# Fitting an antibody Fv to an Spx/MgsR family protein

A tryptophan on a helix is the landmark of this site, lying beside a C-terminal tail rich in alanine and glycine. The target is an Spx/MgsR family RNA polymerase-binding regulatory protein from Chitinophagaceae. All complexes here are predicted, and every outcome is computed from them rather than measured.

Target sequence: MYTVYGLASCDTVRKAIKWLKEANQSFQFHDFRKDGIDAQKINDWLSQMGVAVLLNKKSATWRGLNEAEQAKAATEQGAIQLMTQHPALIKRPVVEQHEKVIAVGFPAAGFGGV

Starting Fv: VH: QVQLKESGPGLVAPSQSLSITCTVSGFSLTVYAVNWVRQPPGKGLEWLGMITPDGDTYYNSALKSRLSISKDNSKSQVFLKMNSLHTDDTARYYCARASFIGMVYWGQGTTLTVSS VL: DIQMTQSPASLSASVGETVTITCRASGNIYNYLAWYQQKQGKSPQLLVYYASNLLDGVPSRFSGSGSGTQYSLKINSLQPEDFGSYYCQHSYNDIFTFGGGTKLEIK

Backbone model:
Amino acid sequence: MYTVYGLASCDTVRKAIKWLKEANQSFQFHDFRKDGIDAQKINDWLSQMGVAVLLNKKSATWRGLNEAEQAKAATEQGAIQLMTQHPALIKRPVVEQHEKVIAVGFPAAGFGGV
Amino acid sequence: QVQLKESGPGLVAPSQSLSITCTVSGFSLTVYAVNWVRQPPGKGLEWLGMITPDGDTYYNSALKSRLSISKDNSKSQVFLKMNSLHTDDTARYYCARASFIGMVYWGQGTTLTVSS
Amino acid sequence: DIQMTQSPASLSASVGETVTITCRASGNIYNYLAWYQQKQGKSPQLLVYYASNLLDGVPSRFSGSGSGTQYSLKINSLQPEDFGSYYCQHSYNDIFTFGGGTKLEIK
């Protein structure tokens, strides 16, 4: 059972979901916009992978922040605040299996199942 | 169910080319990527490259100039070609169903000896 | 490419001991790290994926840990069947690289 977190409109999220369907894998999709995402979940992800993996500094949303807002990412708590306020800053998809993160993004090798 | 099996020439002379075939069953090459890995006698594992469902290829940079991976989805076959062989290429060659988290399904491997 | 330095290259230990094998990456691999066991004459077998996730069926005496550039495999209460070779392998950025391996010999 996979859980895919992200935005339904995102190309990498759509690729991940397509792969899971073609591989006949059970999954559920958690849409940040429809279902929300809270600070505790983001904190859990940061404890597993770190800010550099999770925070998308290449997005238009990041480029739209002023310098004071961007500086918040220098601390873990500030990064949590930014991603809670702006879920589009979260690299996507975040993919979990058995409540553990197994991927951020959609890798060329695919998820493969275990 | 999921199976991979390598077949190759066994013995090849230096400077010639290697062609090894991985025949798969129990899964589709349009869904799963395949890795190639080799192991020289008494030595460690070395990744060679990968082919994705869409046909994109990724290679070990140290060997990229000599490697070519291709496939035939309809025949469930993946092909490894290596040019300009030398004795250091003597190894057991494996194919494995690729996953970014790891490789659970491996073939038994096939031995290549490069010798005059 | 990110290189993997695995240590020790060989290790002798007695049944019941605890051993630790380490891998260092030349750059951050963001937990995209797997551990394999290989018995003589057999294909490798996956033990751990994503640095710390144990594959179903692997004994709980195995555990993986680490982050960034430093990763470890720990085997508690070593058993006779744990003899063999161990490899780490990163899969960061769609490139797969193995460590040099560790041969574990049981006294």
């Amino acid at each position: 059972m996979y859980t895919v977190y992200g935005l339904a409109s995102c190309d990498t999220v759509r690729k991940a979901i397509k792969w899971l369907k073609e591989a006949n894998q059970s999954f559920q999709f958690h849409d940040f916009r429809k279902d929300g995402i809270d600070a505790q979940k983001i904190n859990d992800w940061l404890s597993q992978m770190g800010v550099a993996v999770l925070l998308n500094k290449k997005s238009a949303t990041w480029r739209g922040l002023n310098e004071a807002e961007q500086a918040k990412a220098a601390t873990e708590q500030g990064a949590i605040q930014l991603m809670t306020q702006h879920p589009a800053l979260i690299k996507r998809p975040v993919v979990e299996q058995h409540e553990k993160v197994i991927a951020v993004g959609f890798p060329a090798a695919g998820f493969g199942g275990v | 169910q999921v199976q991979l099996k390598e077949s190759g020439p066994g013995l090849v002379a230096p400077s010639q080319s290697l062609s090894i075939t991985c025949t798969v069953s129990g899964f589709s090459l349009t869904v799963y990527a395949v890795n190639w890995v080799r192991q020289p006698p008494g030595k460690g594992l070395e990744w060679l490259g990968m082919i994705t469902p869409d046909g994109d290829t990724y290679y070990n940079s140290a060997l990229k100039s000599r490697l070519s991976i291709s496939k035939d989805n309809s025949k469930s076959q993946v092909f490894l070609k290596m040019n300009s062989l030398h004795t250091d290429d003597t190894a057991r060659y494996y194919c494995a169903r690729a996953s970014f988290i790891g490789m659970v399904y491996w073939g038994q491997g096939t031995t290549l000896t490069v010798s005059s | 490419d990110i290189q993997m330095t695995q240590s020790p290259a060989s290790l002798s230990a007695s049944v019941g001991e605890t051993v630790t094998i380490t891998c260092r990456a030349s750059g951050n691999i963001y937990n995209y790290l797997a551990w394999y066991q290989q018995k003589q004459g057999k294909s490798p077998q996956l033990l751990v994926y994503y640095a710390s996730n144990l594959l179903d069926g692997v004994p709980s005496r195995f555990s993986g840990s680490g982050s960034g550039t430093q990763y470890s495999l720990k085997i508690n209460s070593l058993q006779p069947e744990d003899f063999g070779s161990y490899y780490c392998q990163h899969s960061y950025n769609d490139i797969f690289t193995f460590g040099g391996g560790t041969k574990l010999e049981i006294k």

Binder residues carry H: or L: for the heavy or light chain, and target residues have no prefix. Numbering is sequential along each chain. Each trial modifies the reference, meaning the best design so far.

## Trial 1: H:S99R + L:L55F + L:F96D

Predicted affinity decreases sharply with H:S99R + L:L55F + L:F96D. All three original residues touch the target's tail: H:Ser99 at Gly112, L:Leu55 at Val114 and L:Phe96 at Ala109. The variant cannot be placed reliably, so its contacts are unknown. Two new charges may suit this largely nonpolar stretch poorly.

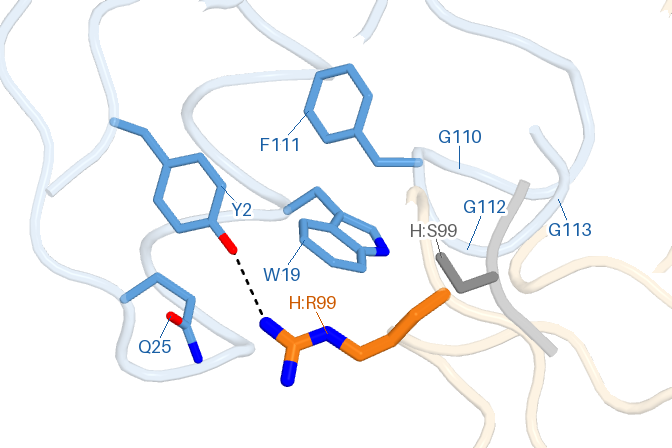
H:S99R near target Trp19 and Gly110 to Gly113, with the old side chain gray, the new one orange and target residues blue. The close-ups each come from a single predicted structure, whose polar contacts are dashed; the discussion ignores those that don't recur across predictions.

## Trial 2: H:V31F + H:P53M

H:V31F + H:P53M scores below the reference. In CDR-H1, H:Phe31 keeps valine's backbone hydrogen bond to Trp19 and its contact with Glu22, but loses Ala23. In CDR-H2, H:Pro53 only grazes Ala108, whereas methionine reaches Trp19 and Phe106. Elsewhere, H:Asp54 gains a salt bridge to Lys15 and L:Tyr49 leaves Val114. These mixed changes do not clearly explain the decline.

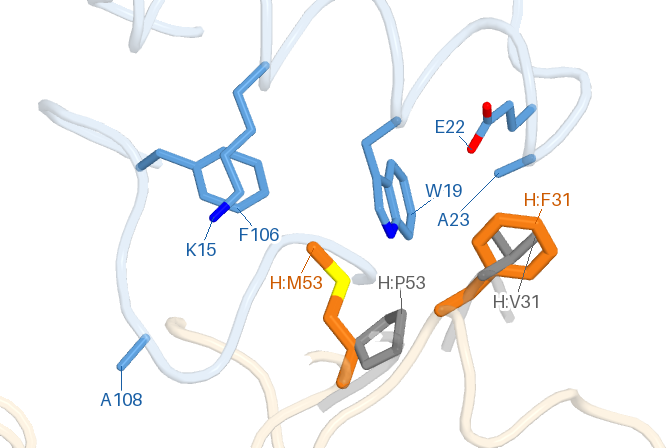
H:V31F + H:P53M among target Lys15, Trp19, Glu22, Ala23, Phe106 and Ala108.

## Trial 3: H:V31F + H:P53M + L:Y32R

Computed binding goes up with H:V31F + H:P53M + L:Y32R, and all three enter the reference. In CDR-L1, L:Tyr32 hydrogen-bonds to the Val104 backbone; arginine instead bonds to the backbones of Gln48 and Val101 and lies against Met49. H:Met53 again meets Trp19 and Phe106, the Lys15 salt bridge forms, and H:Phe31 covers Trp19, Glu22 and Ala23.

Only L:Y32R separates this from trial 2, so it earns the credit in this background. Arginine's length and multiple donors probably let it bridge two target segments.

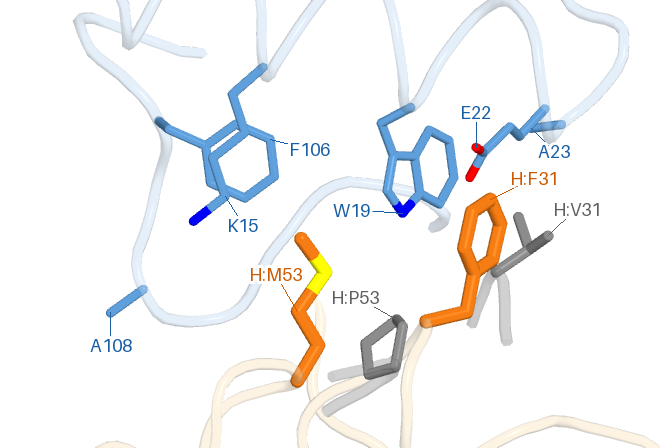
H:V31F + H:P53M beside target Trp19, Glu22, Ala23 and Phe106.

## Trial 4: H:S99G + L:Y30R + L:Y50N

H:S99G + L:Y30R + L:Y50N underperforms in silico, and the pose moves. L:Tyr30 rests on Gln48, Met49 and Gly50, while arginine meets Ala52 and Val53. L:Tyr50 contacts Lys100 and Ile102 and bonds to the latter's backbone; asparagine offers just a bond to the Val101 backbone. Serine and glycine at H:99 both skim the tail. Lost aromatic packing is a plausible cost.

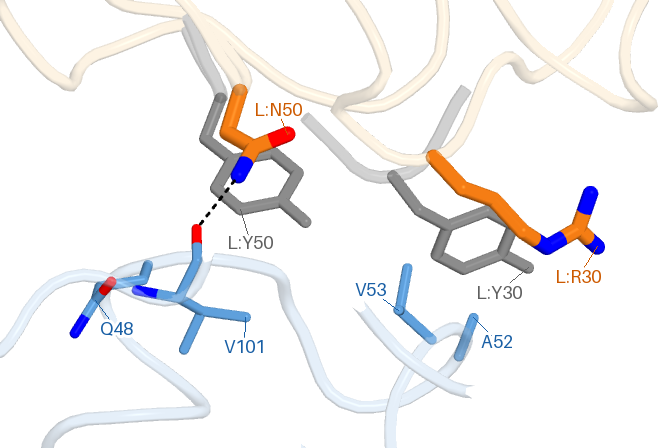
L:Y30R + L:Y50N near target Gln48, Ala52, Val53 and Val101, with the old binder overlaid on the new pose.

## Trial 5: H:S99A + H:F100R + L:Y30E

With H:S99A + H:F100R + L:Y30E, the Fv is predicted to bind far more weakly, and no dependable pose emerges. In the reference, H:Phe100 of CDR-H3 sits against Ile102 and Phe111, its backbone bonded to that of Gly110. Replacing both this ring and L:Tyr30 with charged groups likely matters more than trimming the lightly engaged H:Ser99.

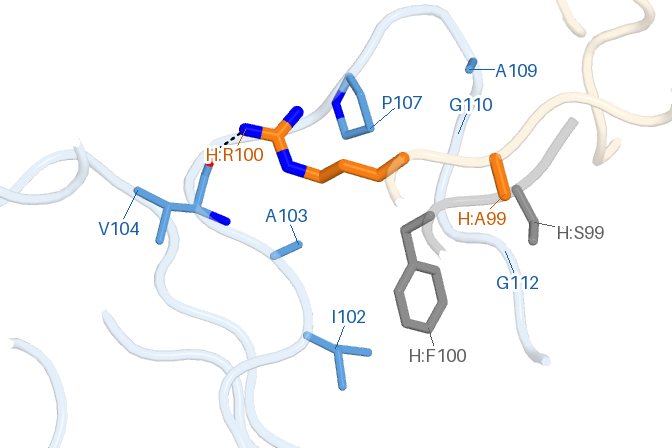
H:F100R + H:S99A with target Ile102, Pro107, Ala109, Gly110 and Gly112.

## Trial 6: H:T52S + H:G102R

Computed binding goes down for H:T52S + H:G102R. Serine preserves threonine's contact with Ala108. H:Gly102 has no persistent contact, and arginine there adds a hydrogen bond to the Gly113 backbone. However, H:Phe100 loses Phe111 and H:Ile101 loses Gly113, suggesting that the added bulk disturbs its CDR-H3 neighbors.

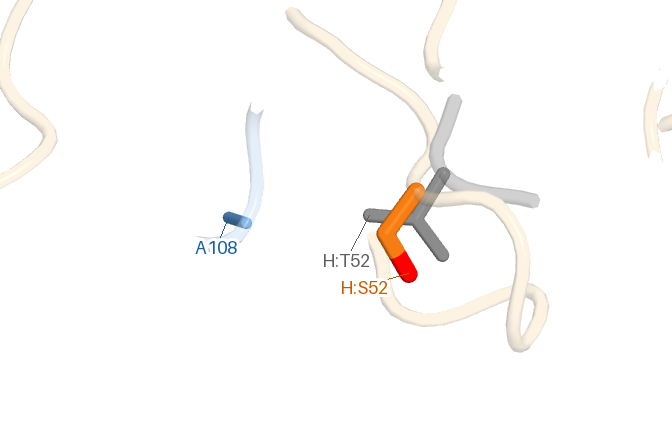
H:T52S beside target Ala108.

## Trial 7: H:D54R + H:F100M + L:R32G

H:D54R + H:F100M + L:R32G scores far below the reference, with too uncertain a pose to read new contacts. It puts a positive charge where H:Asp54 pairs with Lys15, removes the ring against Ile102 and Phe111, and deletes the side chain bridging Gln48 and Val101. Any of these could contribute.

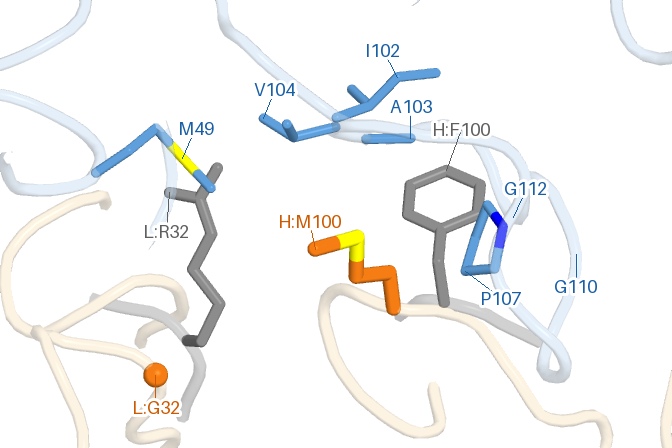
H:F100M + L:R32G near target Met49, Ile102, Val104 and Gly110.

## Trial 8: H:I101F + H:G102R

A large decrease in predicted affinity follows H:I101F + H:G102R. Beforehand, H:Ile101 touches Gly113 and H:Gly102 makes no lasting contact; afterward, the Fv has no trustworthy placement. Enlarging two consecutive residues next to H:Phe100 may overcrowd the loop. H:G102R is shared with trial 6, which makes it a suspect without isolating it.

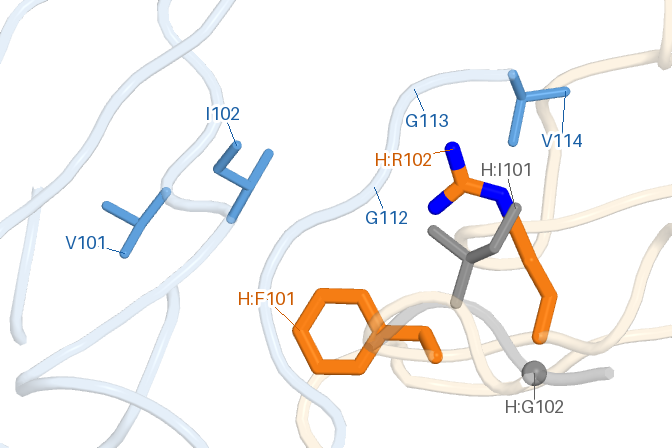
H:I101F + H:G102R with target Val101, Ile102 and Gly112 to Val114.

## Trial 9: H:F100P + H:M103D

H:F100P + H:M103D underperforms badly in silico. The Fv repositions, and H:Pro100 meets Trp19 in place of phenylalanine's partners, Ile102, Gly110 and Phe111. Other binder residues lose contacts with Ala23, Ala109 and Gly113. Neither methionine nor aspartate at H:103 consistently touches the target, so any effect from there is presumably indirect.

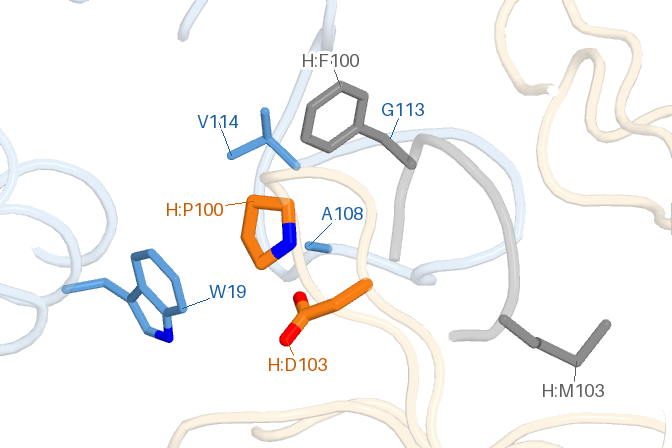
H:F100P + H:M103D near target Trp19, Ala108, Gly113 and Val114, with the old binder overlaid on the new pose.

## Trial 10: H:F100P + H:I101F

Predicted affinity increases with H:F100P + H:I101F, and both are carried forward. H:Pro100 settles on Ala109, while H:Phe101 takes up the Ile102 contact that isoleucine, resting on Gly113, does not make. H:Val104 gains Val114, although H:Phe31 loses Ala23.

In effect, the ring moves one position along the loop. Each substitution fares poorly with a different partner in trials 8 and 9, so either those partners are responsible or proline makes room for the relocated ring, possibly both.

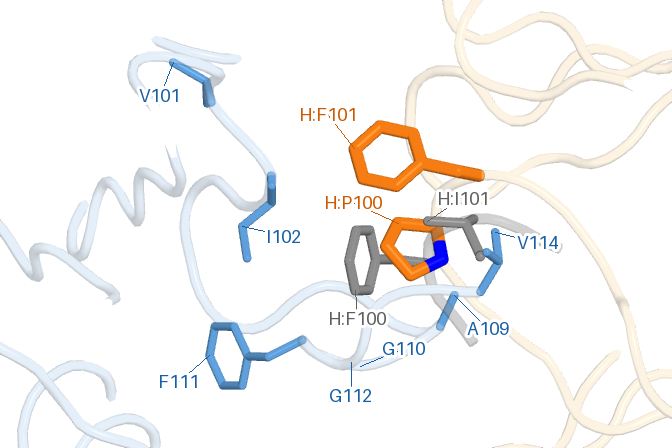
H:F100P + H:I101F among target Ile102, Ala109, Phe111 and Val114.

## Trial 11: H:M103D

On its own, H:M103D sends computed binding steeply down. Neither side chain holds a target contact, yet the pose changes and L:Tyr49 loses Val114. Methionine may support the base of CDR-H3, where a carboxylate would be costly to bury. This substitution could therefore account for much of trial 9.

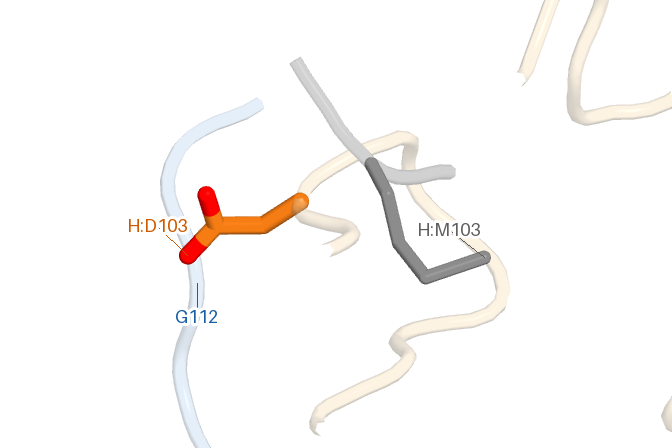
H:M103D with target Gly112.

## Trial 12: H:F31V

The reversion H:F31V is predicted to bind more weakly. Valine retains the backbone hydrogen bond and packing at Trp19 but no longer touches Glu22. In this background, the larger ring appears to cover the target helix better.

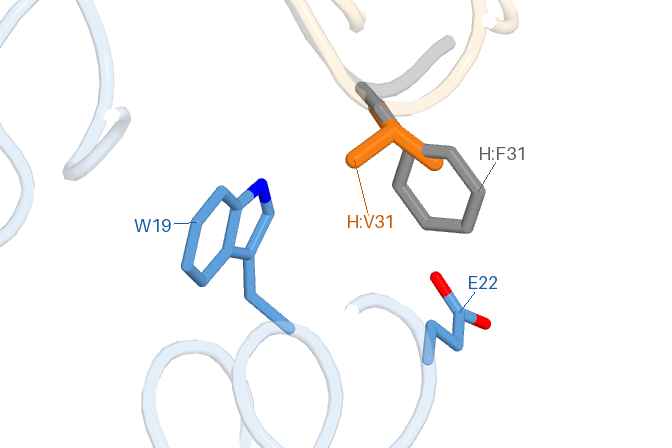
H:F31V beside target Trp19 and Glu22.

## Trial 13: H:T52S

H:T52S outperforms the reference in silico and is kept. Both side chains contact Ala108, and the gains appear nearby: H:Thr30 makes a backbone hydrogen bond to Trp19, H:Phe31 recovers Ala23, and H:Met53 reaches Phe111. Dropping a methyl group may let the loops seat more closely. The result also points toward H:G102R as the liability in trial 6, though the backgrounds differ.

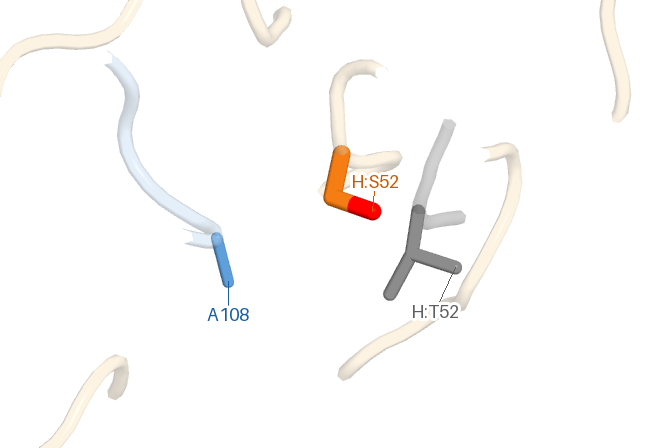
H:T52S next to target Ala108.

## Trial 14: H:M50I + H:P100Y

Predicted affinity is essentially unchanged by H:M50I + H:P100Y, so the reference stands. Isoleucine contacts Ala108 and Ala109 just as methionine does. H:Pro100 by now touches Ile102, Ala109 and the tail glycines; tyrosine instead lies on Ile102 and Ala103 and hydrogen-bonds to the Ile102 and Gly112 backbones. Meanwhile H:Met53 loses Pro107 and Gly110, so gains and losses may cancel.

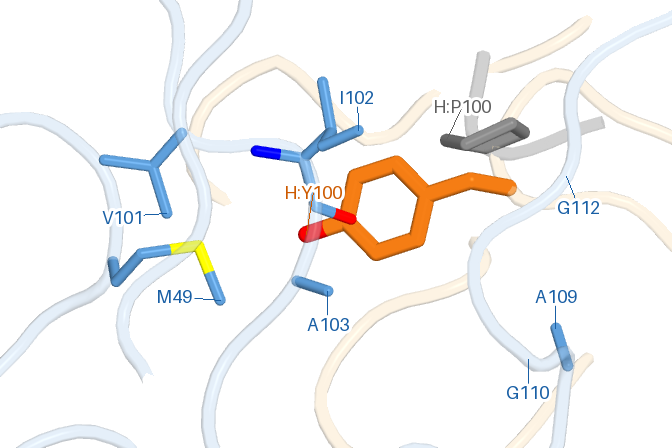
H:P100Y among target Ile102, Ala103, Ala109, Gly110 and Gly112.

## Trial 15: H:F31L + H:S99A + L:Y50F

H:F31L + H:S99A + L:Y50F scores far below the reference. Leucine keeps Glu22 and trades Ala23 for Trp19, while L:Phe50 maintains tyrosine's contact with Lys100. H:Ala99 still touches Val114 but lacks the hydrogen bond that serine now makes to that residue's backbone. H:Thr30 loses its bond to Trp19, and H:Met53 loses Pro107 and Gly110. The missing serine hydroxyl is a plausible cause, but the three substitutions are not separated.

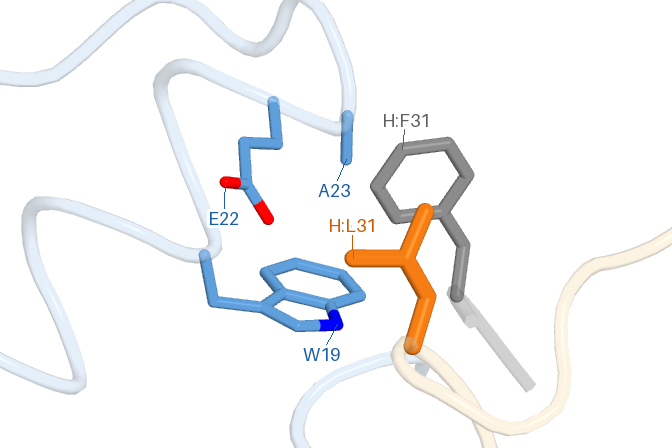
H:F31L beside target Trp19, Glu22 and Ala23.

## The resulting design

The best design overall comes from trial 13 and is predicted to bind far more tightly than the start. It carries H:V31F + H:T52S + H:P53M + H:F100P + H:I101F + L:Y32R.

Final Fv: VH: QVQLKESGPGLVAPSQSLSITCTVSGFSLTFYAVNWVRQPPGKGLEWLGMISMDGDTYYNSALKSRLSISKDNSKSQVFLKMNSLHTDDTARYYCARASPFGMVYWGQGTTLTVSS VL: DIQMTQSPASLSASVGETVTITCRASGNIYNRLAWYQQKQGKSPQLLVYYASNLLDGVPSRFSGSGSGTQYSLKINSLQPEDFGSYYCQHSYNDIFTFGGGTKLEIK

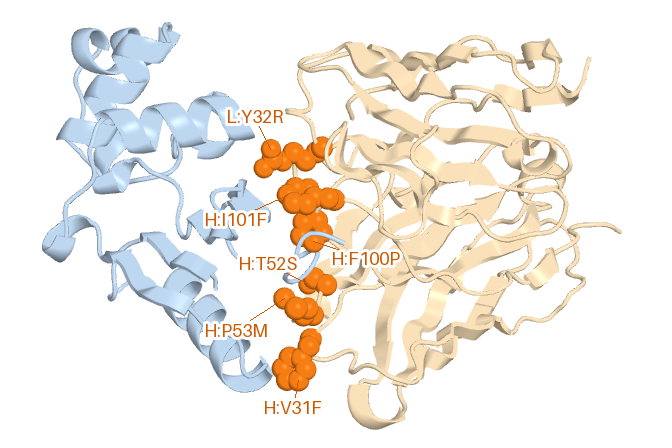
The final complex, with the target pale blue, the binder pale orange and side chains that differ from the start as orange spheres.

## What this target wants

Around Trp19 and its helix, the predictions favor an aromatic ring at H:31, a flexible hydrophobic side chain at H:53 that also reaches Phe106, and an acid at H:54 facing Lys15. Along the tail, they favor serine at H:52 and H:99. CDR-H3 does best with hydrophobic cover for Ile102, supplied by H:Pro100 and H:Phe101, although tyrosine at H:100 is comparable alongside H:M50I. On the light chain, they favor arginine at L:32 to bond with the target backbone, with tyrosines retained at L:30 and L:50.

The clearest thing to avoid is aspartate at H:103, despite its lack of direct contact. Variants with arginine at H:99, H:100 or H:102 also score lower, though that evidence comes only from combined substitutions.